The target, a transporter from Paenibacillus (possibly a single domain of it), had the sequence: MSYMYPTPHFGPPPGHPSPPHGHHLPPVFPPPHFEPPIPAHFVNPRAISHCLFRNTFVWLNNGNRFWFFPTSVGFATVSGFWWTGRFWLVFVLPLREIRSFTCF

The starting binder, a nanobody (VHH), had the sequence: QVQLVESGGGLVQAGGSLRLSCVVSGSVSSLSVTGWYRQAPGKQRELVAAINFQGYTYYVDSVKGRFTISKDNAKKTVYLQMNSLKPEDTADYFCNLLQFDGGRTEVWGQGTQVTVSS

Backbone model:
């Protein structure tokens, strides 16, 4: 998949999925300040496609949790922006690593 | 447990180049971002560039096209290549690591001074 956003380096790093076509900008505002409760029911990771362009809180199987802004869902990944606590940064998240999510 | 050591700062004339290095020691989680920040006298520390563990990068507008962040995983080193330097780039430059391993951990280096003379 070709890279749509230029970097100061020529193209994206090798072996990394490219973001989809060139109008995916990060959210203008930071995510909500709260942390939602984890859903009590099973959540199919592919259902994150219903959260595109929404603030989405994600719980990973390894215990990490963060705000995410999904922009596209591929075969085995979801691409979007991860809130680092200070800024949004491109992140490609493997679907198999998602324990749960909820979007707003 | 994680330590960051910066090097490569110095005095350079406007239009010149410098490469900063940040050597990362210790265990770093797979969910991490390394960044370069700078602080000029009398100003607050500001982000310059960041690179995540997947290699995706972010730059503030004032350095786009002039600065390049990169990493060498074998050397556990993150670089900031600074080209077309301007006097307003004069600052202390700090390496930062933000990682998510059951919680959020932030580590700063001690900084390296960059002075750009006219």
């Amino acid at each position: 998949m070709s890279y749509m956003y230029p970097t100061p380096h020529f193209g994206p790093p090798p072996g990394h999925p490219s973001p989809p076509h060139g109008h995916h900008l990060p959210p203008v505002f930071p995510p909500p300040h709260f942390e939602p409760p984890i859903p009590a029911h099973f959540v199919n990771p592919r259902a994150i496609s219903h959260c595109l362009f929404r603030n989405t809180f994600v719980w990973l199987n390894n215990g990490n949790r963060f705000w995410f802004f999904p922009t596209s869902v591929g075969f085995a990944t979801v691409s979007g922006f991860w809130w680092t606590g200070r800024f949004w940064l491109v992140f490609v998240l493997p679907l198999r690593e998602i324990r749960s999510f909820t979007c707003f | 447990q994680v330590q960051l050591v910066e090097s490569g700062g110095g005095l350079v004339q406007a239009g010149g180049s410098l490469r900063l290095s940040c050597v990362v020691s210790g265990s770093v989680s797979s969910l991490s971002v390394t960044g370069w920040y700078r602080q000029a006298p009398g100003k607050q520390r500001e982000l310059v560039a960041a690179i995540n563990f997947q290699g995706y990068t972010y730059y503030v507008d004032s350095v786009k096209g002039r600065f390049t962040i990169s990493k060498d995983n074998a050397k556990k080193t993150v670089y900031l290549q600074m080209n077309s330097l301007k006097p307003e780039d004069t600052a202390d430059y700090f390496c930062n690591l933000l990682q998510f391993d059951g919680g959020r951990t932030e580590v700063w280096g001690q900084g390296t001074q960059v002075t750009v003379s006219s």

The site centred on target strands bearing the hydrophobic residues F66, W82 and L89 to V92, together with N64, R65 and a loop from T84 to F87. The binder's CDR1 and CDR2 covered the hydrophobic surface, CDR3 reached target N64, W82 and T84, and binder Y37 and E106 held target R86. Numbering is sequential along each chain and follows no antibody scheme. All structures and outcomes were computed, and none was measured experimentally.

## Trial 1: Y56H and Y59S

The CDR2 replacements Y56H and Y59S reduced predicted binding relative to the starting design, which remained the baseline. Binder Y56 had packed against target V90 and V92, whereas the smaller, more polar histidine reached only V90. Position 59 made no lasting contact in either form, so the lost packing was the likelier cause.

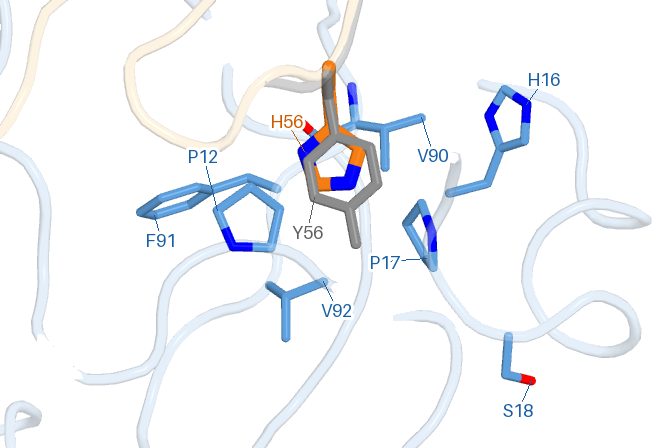
Y56H near target V90, F91 and V92, with the old side chain in gray, the new one in orange and target residues in blue. Each close-up shows one of several predicted models, with close polar atoms joined by dashes; the text follows the consensus of the predictions, so the two can differ.

## Trial 2: A50R, F53H and Y59N

With A50R, F53H and Y59N, predicted affinity fell. R50 still met target F87, but H53 gave up the packing against target F91, and N59 stayed out of contact. Binder V33 and L47 also separated from target W82 and F87, respectively. Poorer coverage of these aromatic rings plausibly explained the result, though no single replacement could be blamed.

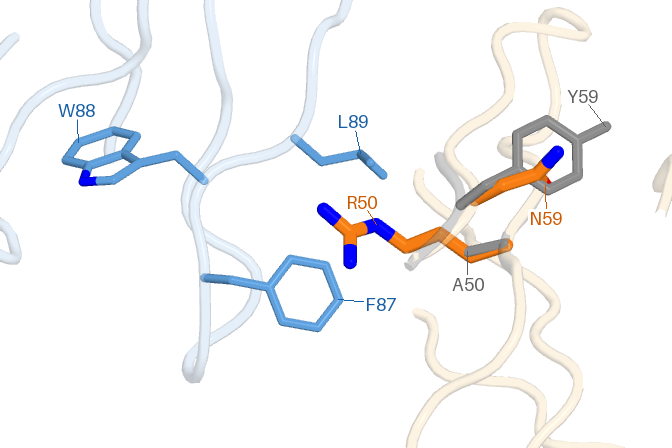
A50R and Y59N with target F87, W88 and L89, the old binder superimposed on the new pose.

## Trial 3: L98N, F100T and D101Y

Together, L98N, F100T and D101Y in CDR3 were predicted to diminish binding greatly. Binder F100 had rested against target W82 and T84 and hydrogen-bonded through its backbone to N64; threonine merely grazed N64 and R65. N98 exchanged packing on target T84 for a hydrogen bond to its backbone, while Y101 remained peripheral. Hydrogen bonds from binder Y37 to target R86 and binder G102 to target N64 also disappeared. Removing the ring probably contributed, but was not tested alone.

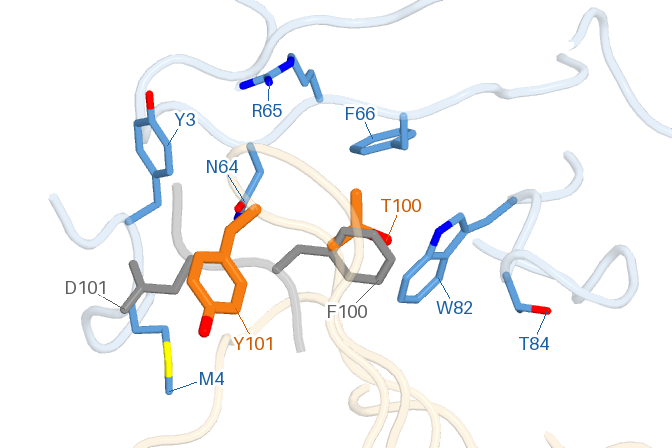
D101Y and F100T beside target N64, R65, F66, W82 and T84.

## Trial 4: Y59K and D101E

Y59K and D101E left predicted binding unchanged and were not retained. Position 59 still lacked a stable contact, and glutamate, like aspartate, only brushed target N64. New packing between binder V33 and target F87 brought no evident benefit.

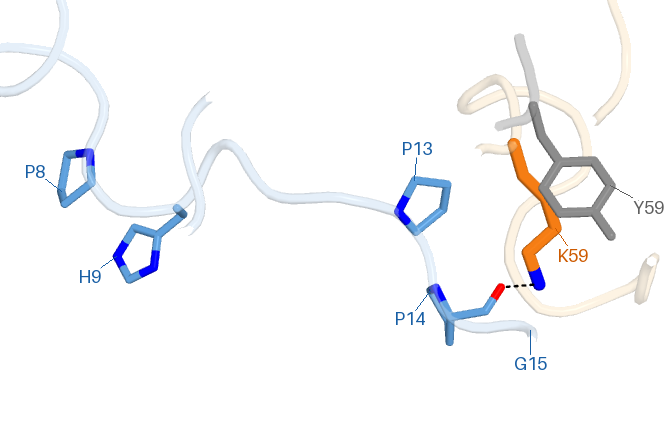
Y59K with target P8, H9, P13, P14 and G15.

## Trial 5: N52S

The CDR2 replacement N52S improved predicted binding and entered the baseline. Serine kept the packing against target L89 but lost asparagine's hydrogen bond to the V90 backbone. As the pose shifted, binder V33 gained target T84 and F87, while binder F53 and Q54 lost packing on F91 and V92, respectively. A smaller residue may have let the surfaces settle together better, although these mixed changes gave no clear explanation.

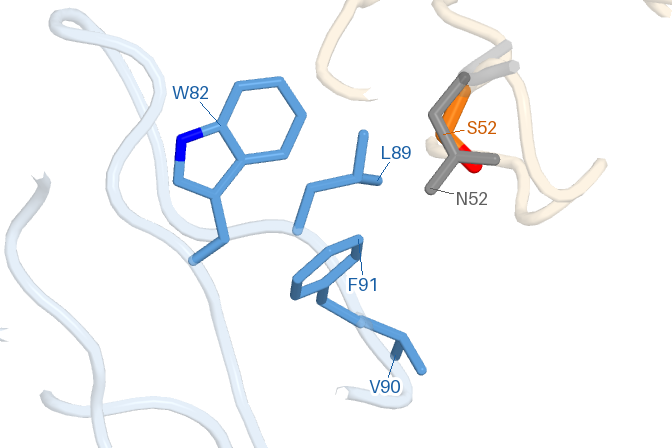
N52S beside target W82, L89, V90 and F91.

## Trial 6: D101R

After D101R, predicted affinity held steady, and the baseline stood. Arginine touched target N64 as lightly as aspartate had, suggesting that charge mattered little here. Binder R104 traded a hydrogen bond to the target T84 backbone for packing against G85.

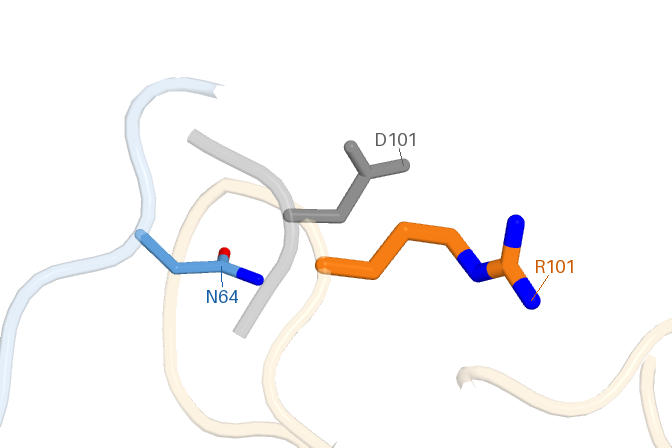
D101R next to target N64.

## Trial 7: T34I

T34I in CDR1 was expected neither to help nor to hurt binding, and was not kept. Neither side chain engaged the target consistently, although binder K71 came to rest against target F10.

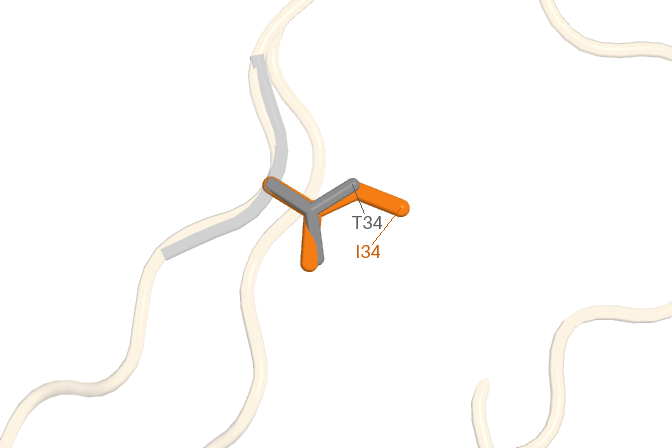
T34I, with the old binder superimposed on the new pose and no target residue close enough to draw.

## Trial 8: Y56N and D101K

The pair Y56N and D101K was expected to reduce affinity. N56 packed against target V90 and hydrogen-bonded to its backbone, but no longer reached V92, while K101 only skimmed target N64. Since position 101 had tolerated arginine, the likelier reading was that a new hydrogen bond could not compensate for a ring spanning both valines.

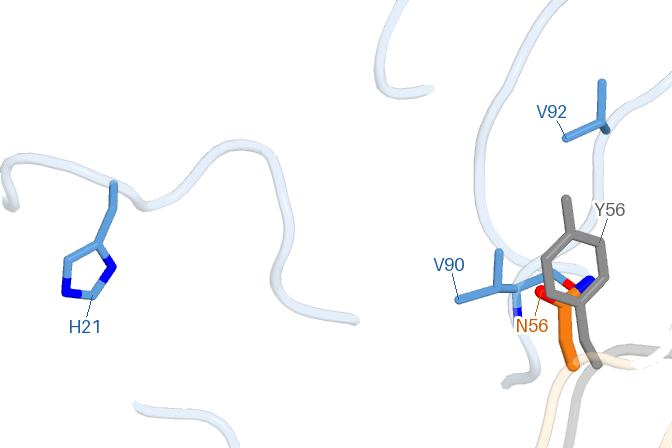
Y56N with target H21, V90 and V92.

## Trial 9: S32Y, Y56F and D101R

Combining S32Y, Y56F and D101R was predicted to boost binding, and all three joined the baseline. F56 retained target V90 and V92 and added S18 and P19, although those additions did not persist in later models. Binder F53 gained target W82 and F91, the binder G102 backbone hydrogen-bonded to target R65, and binder V33 lost T84 and F87. Y32 and R101 made only glancing contact. Phenylalanine keeps the ring without the hydroxyl, which may have suited the nonpolar valines, but its contribution was not isolated.

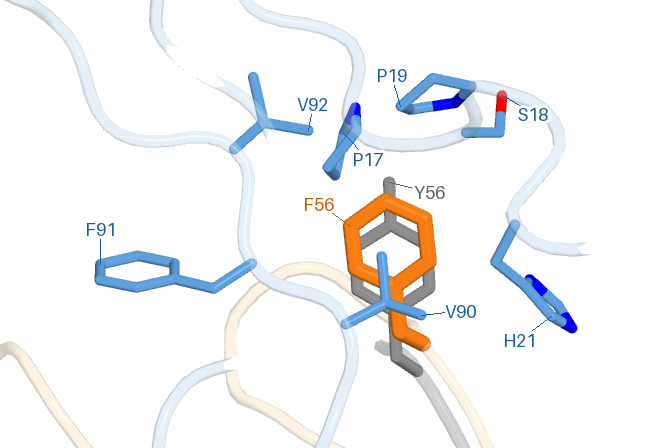
Y56F among target S18, P19, V90 and V92.

## Trial 10: T105E

Predicted binding was unchanged by T105E, so the baseline stayed as it was. Position 105 had no persistent target partner with either residue. Binder F100 gained packing against target F66, with no apparent advantage.

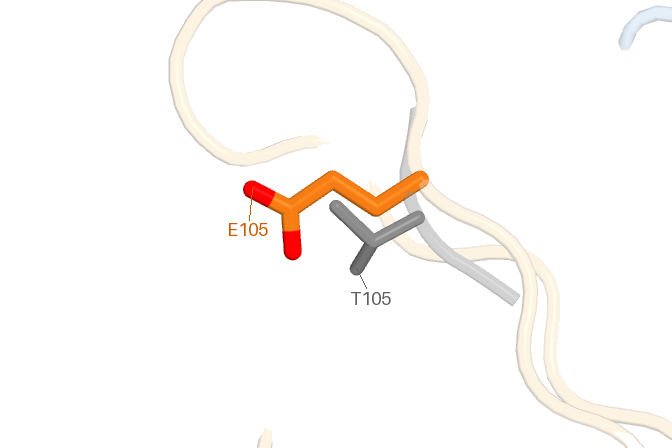
T105E, with no target residue near enough to be shown.

## Trial 11: S52P and R104S

With S52P and R104S, predicted affinity fell sharply. Binder S52 had contacted target L89, and binder R104 target G85, but the variant could not be placed reliably on the target. Proline restricts the backbone and lacks an amide hydrogen, so it may have distorted CDR2, although a cost from R104S could not be excluded.

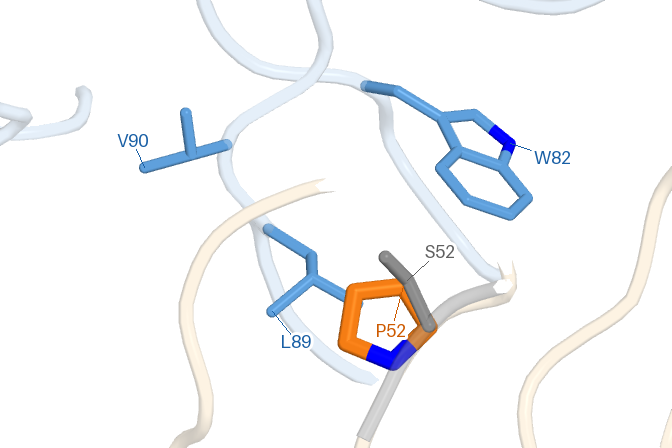
S52P near target W82, L89 and V90, the variant superimposed on the earlier design's pose.

## Trial 12: G102R

G102R made no appreciable difference to predicted binding and was set aside. Glycine's backbone hydrogen bonds to target N64 and R65 gave way to faint contacts with G63, N64 and R65. Those bonds therefore appeared dispensable in this setting.

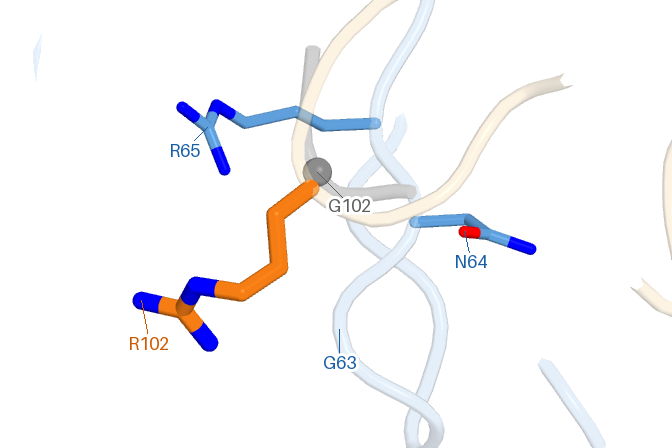
G102R beside target G63, N64 and R65.

## Trial 13: S52W

The single replacement S52W greatly reduced predicted binding. Serine had fitted against target L89, whereas the tryptophan variant yielded no dependable binding arrangement. Given that serine had also outperformed asparagine, this position probably had little room for bulk.

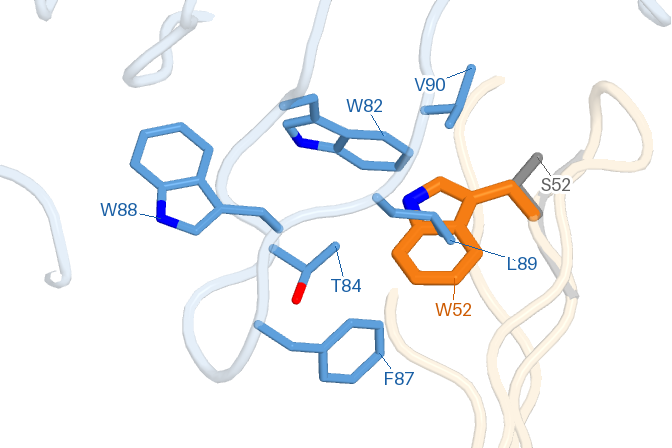
S52W with target W82, F87, L89 and V90, the variant superimposed on the earlier design's pose.

## Trial 14: F100W and T105E

F100W and T105E were expected to enhance affinity, and both were carried into the baseline. W100 kept the packing against target W82 and T84 and extended it to N64 and F66, despite losing the backbone hydrogen bond to N64. Binder L98 gained target T84, binder R104 left G85, and E105 formed no stable contact. Because T105E alone had been neutral on the same baseline, the gain probably came from the larger indole covering more of this aromatic patch.

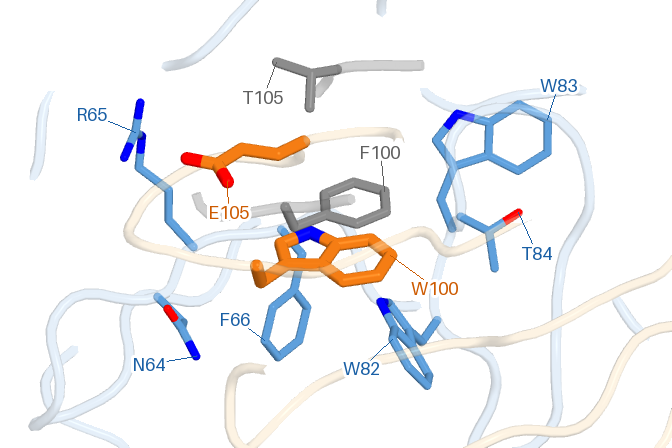
F100W and T105E with target N64, F66, W82 and T84.

## Trial 15: Y32P and F56V

Y32P with F56V was expected to hurt binding severely. V56 left target V90 and V92 for P37, and the light contact at position 32 moved from target W82 to R54, suggesting a displaced binder. Binder L31 and W100 also lost target W82 and F66, respectively. The missing ring at 56, a proline constraining CDR1, or both could have been responsible.

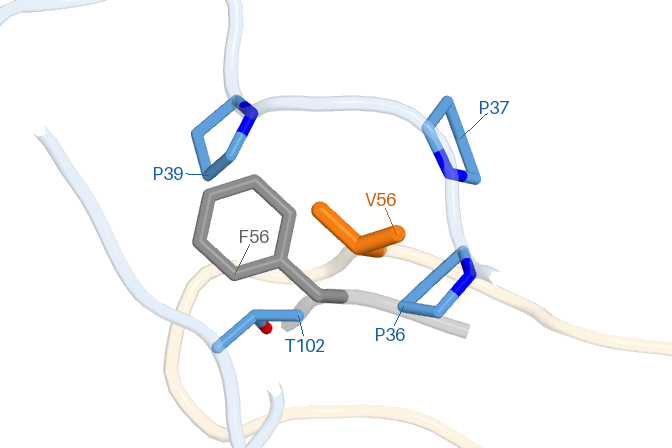
F56V near target P36, P37 and P39, the old binder superimposed on the new pose.

## Trial 16: L31W and G103I

With L31W and G103I, predicted affinity stayed about level, and neither was adopted. W31 kept target F66 and F91 but exchanged F10, N64 and W82 for L60 and L93, perhaps an even trade in packing. I103, like glycine, scarcely reached target R65.

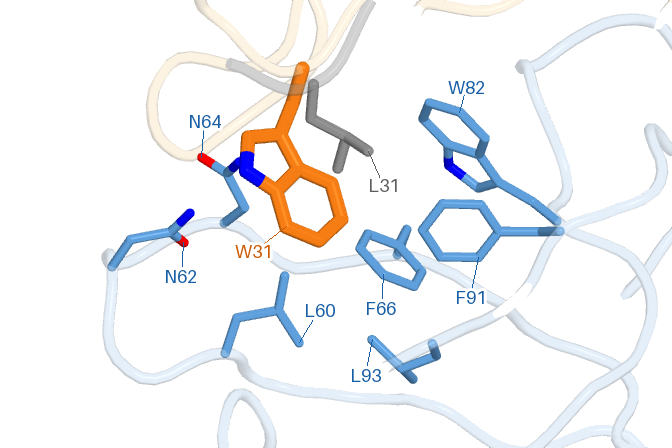
L31W among target L60, F66, W82, F91 and L93.

## The final design and the target's preferences

The best design came from trial 14 and carried S32Y, N52S, Y56F, F100W, D101R and T105E. Its predicted binding was greatly improved over the start, and its interface was modelled with confidence.

Its sequence was: QVQLVESGGGLVQAGGSLRLSCVVSGSVSSLYVTGWYRQAPGKQRELVAAISFQGFTYYVDSVKGRFTISKDNAKKTVYLQMNSLKPEDTADYFCNLLQWRGGREEVWGQGTQVTVSS

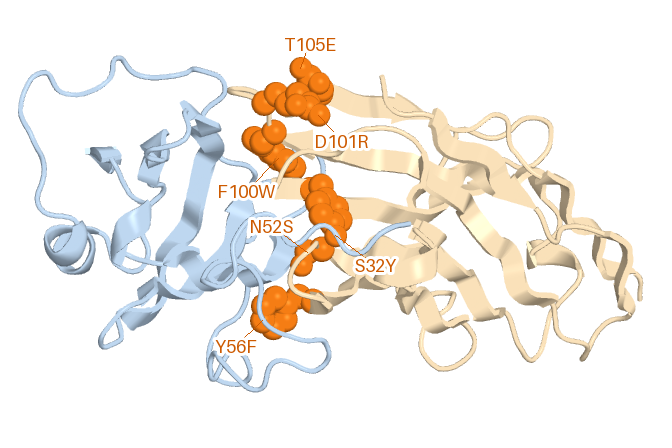
The whole final complex, with the target in pale blue, the binder in pale orange and side chains that differ from the start as orange spheres.

The predictions favored a largely hydrophobic, aromatic binding face. They pointed to a large ring at binder position 100, preferably tryptophan, over target F66 and W82; phenylalanine at 56 across target V90 and V92; and a small residue, serine, at 52 near target L89. Hydrophobic side chains at binder positions 31, 33 and 53 covered target W82, L89 and F91, while binder L47, A50 and Y58 surrounded target F87. Binder Y37 and E106 supplied a hydrogen bond and a salt bridge to target R86, although neither was varied.

Binder positions 34, 59, 101, 102, 103 and 105 tolerated at least one replacement, and 31 accepted a larger hydrophobic residue. The predictions disfavored bulk at 52 and, on the evidence of combined replacements, proline at 32 or 52 and smaller or more polar substitutes for the rings at 53, 56 and 100.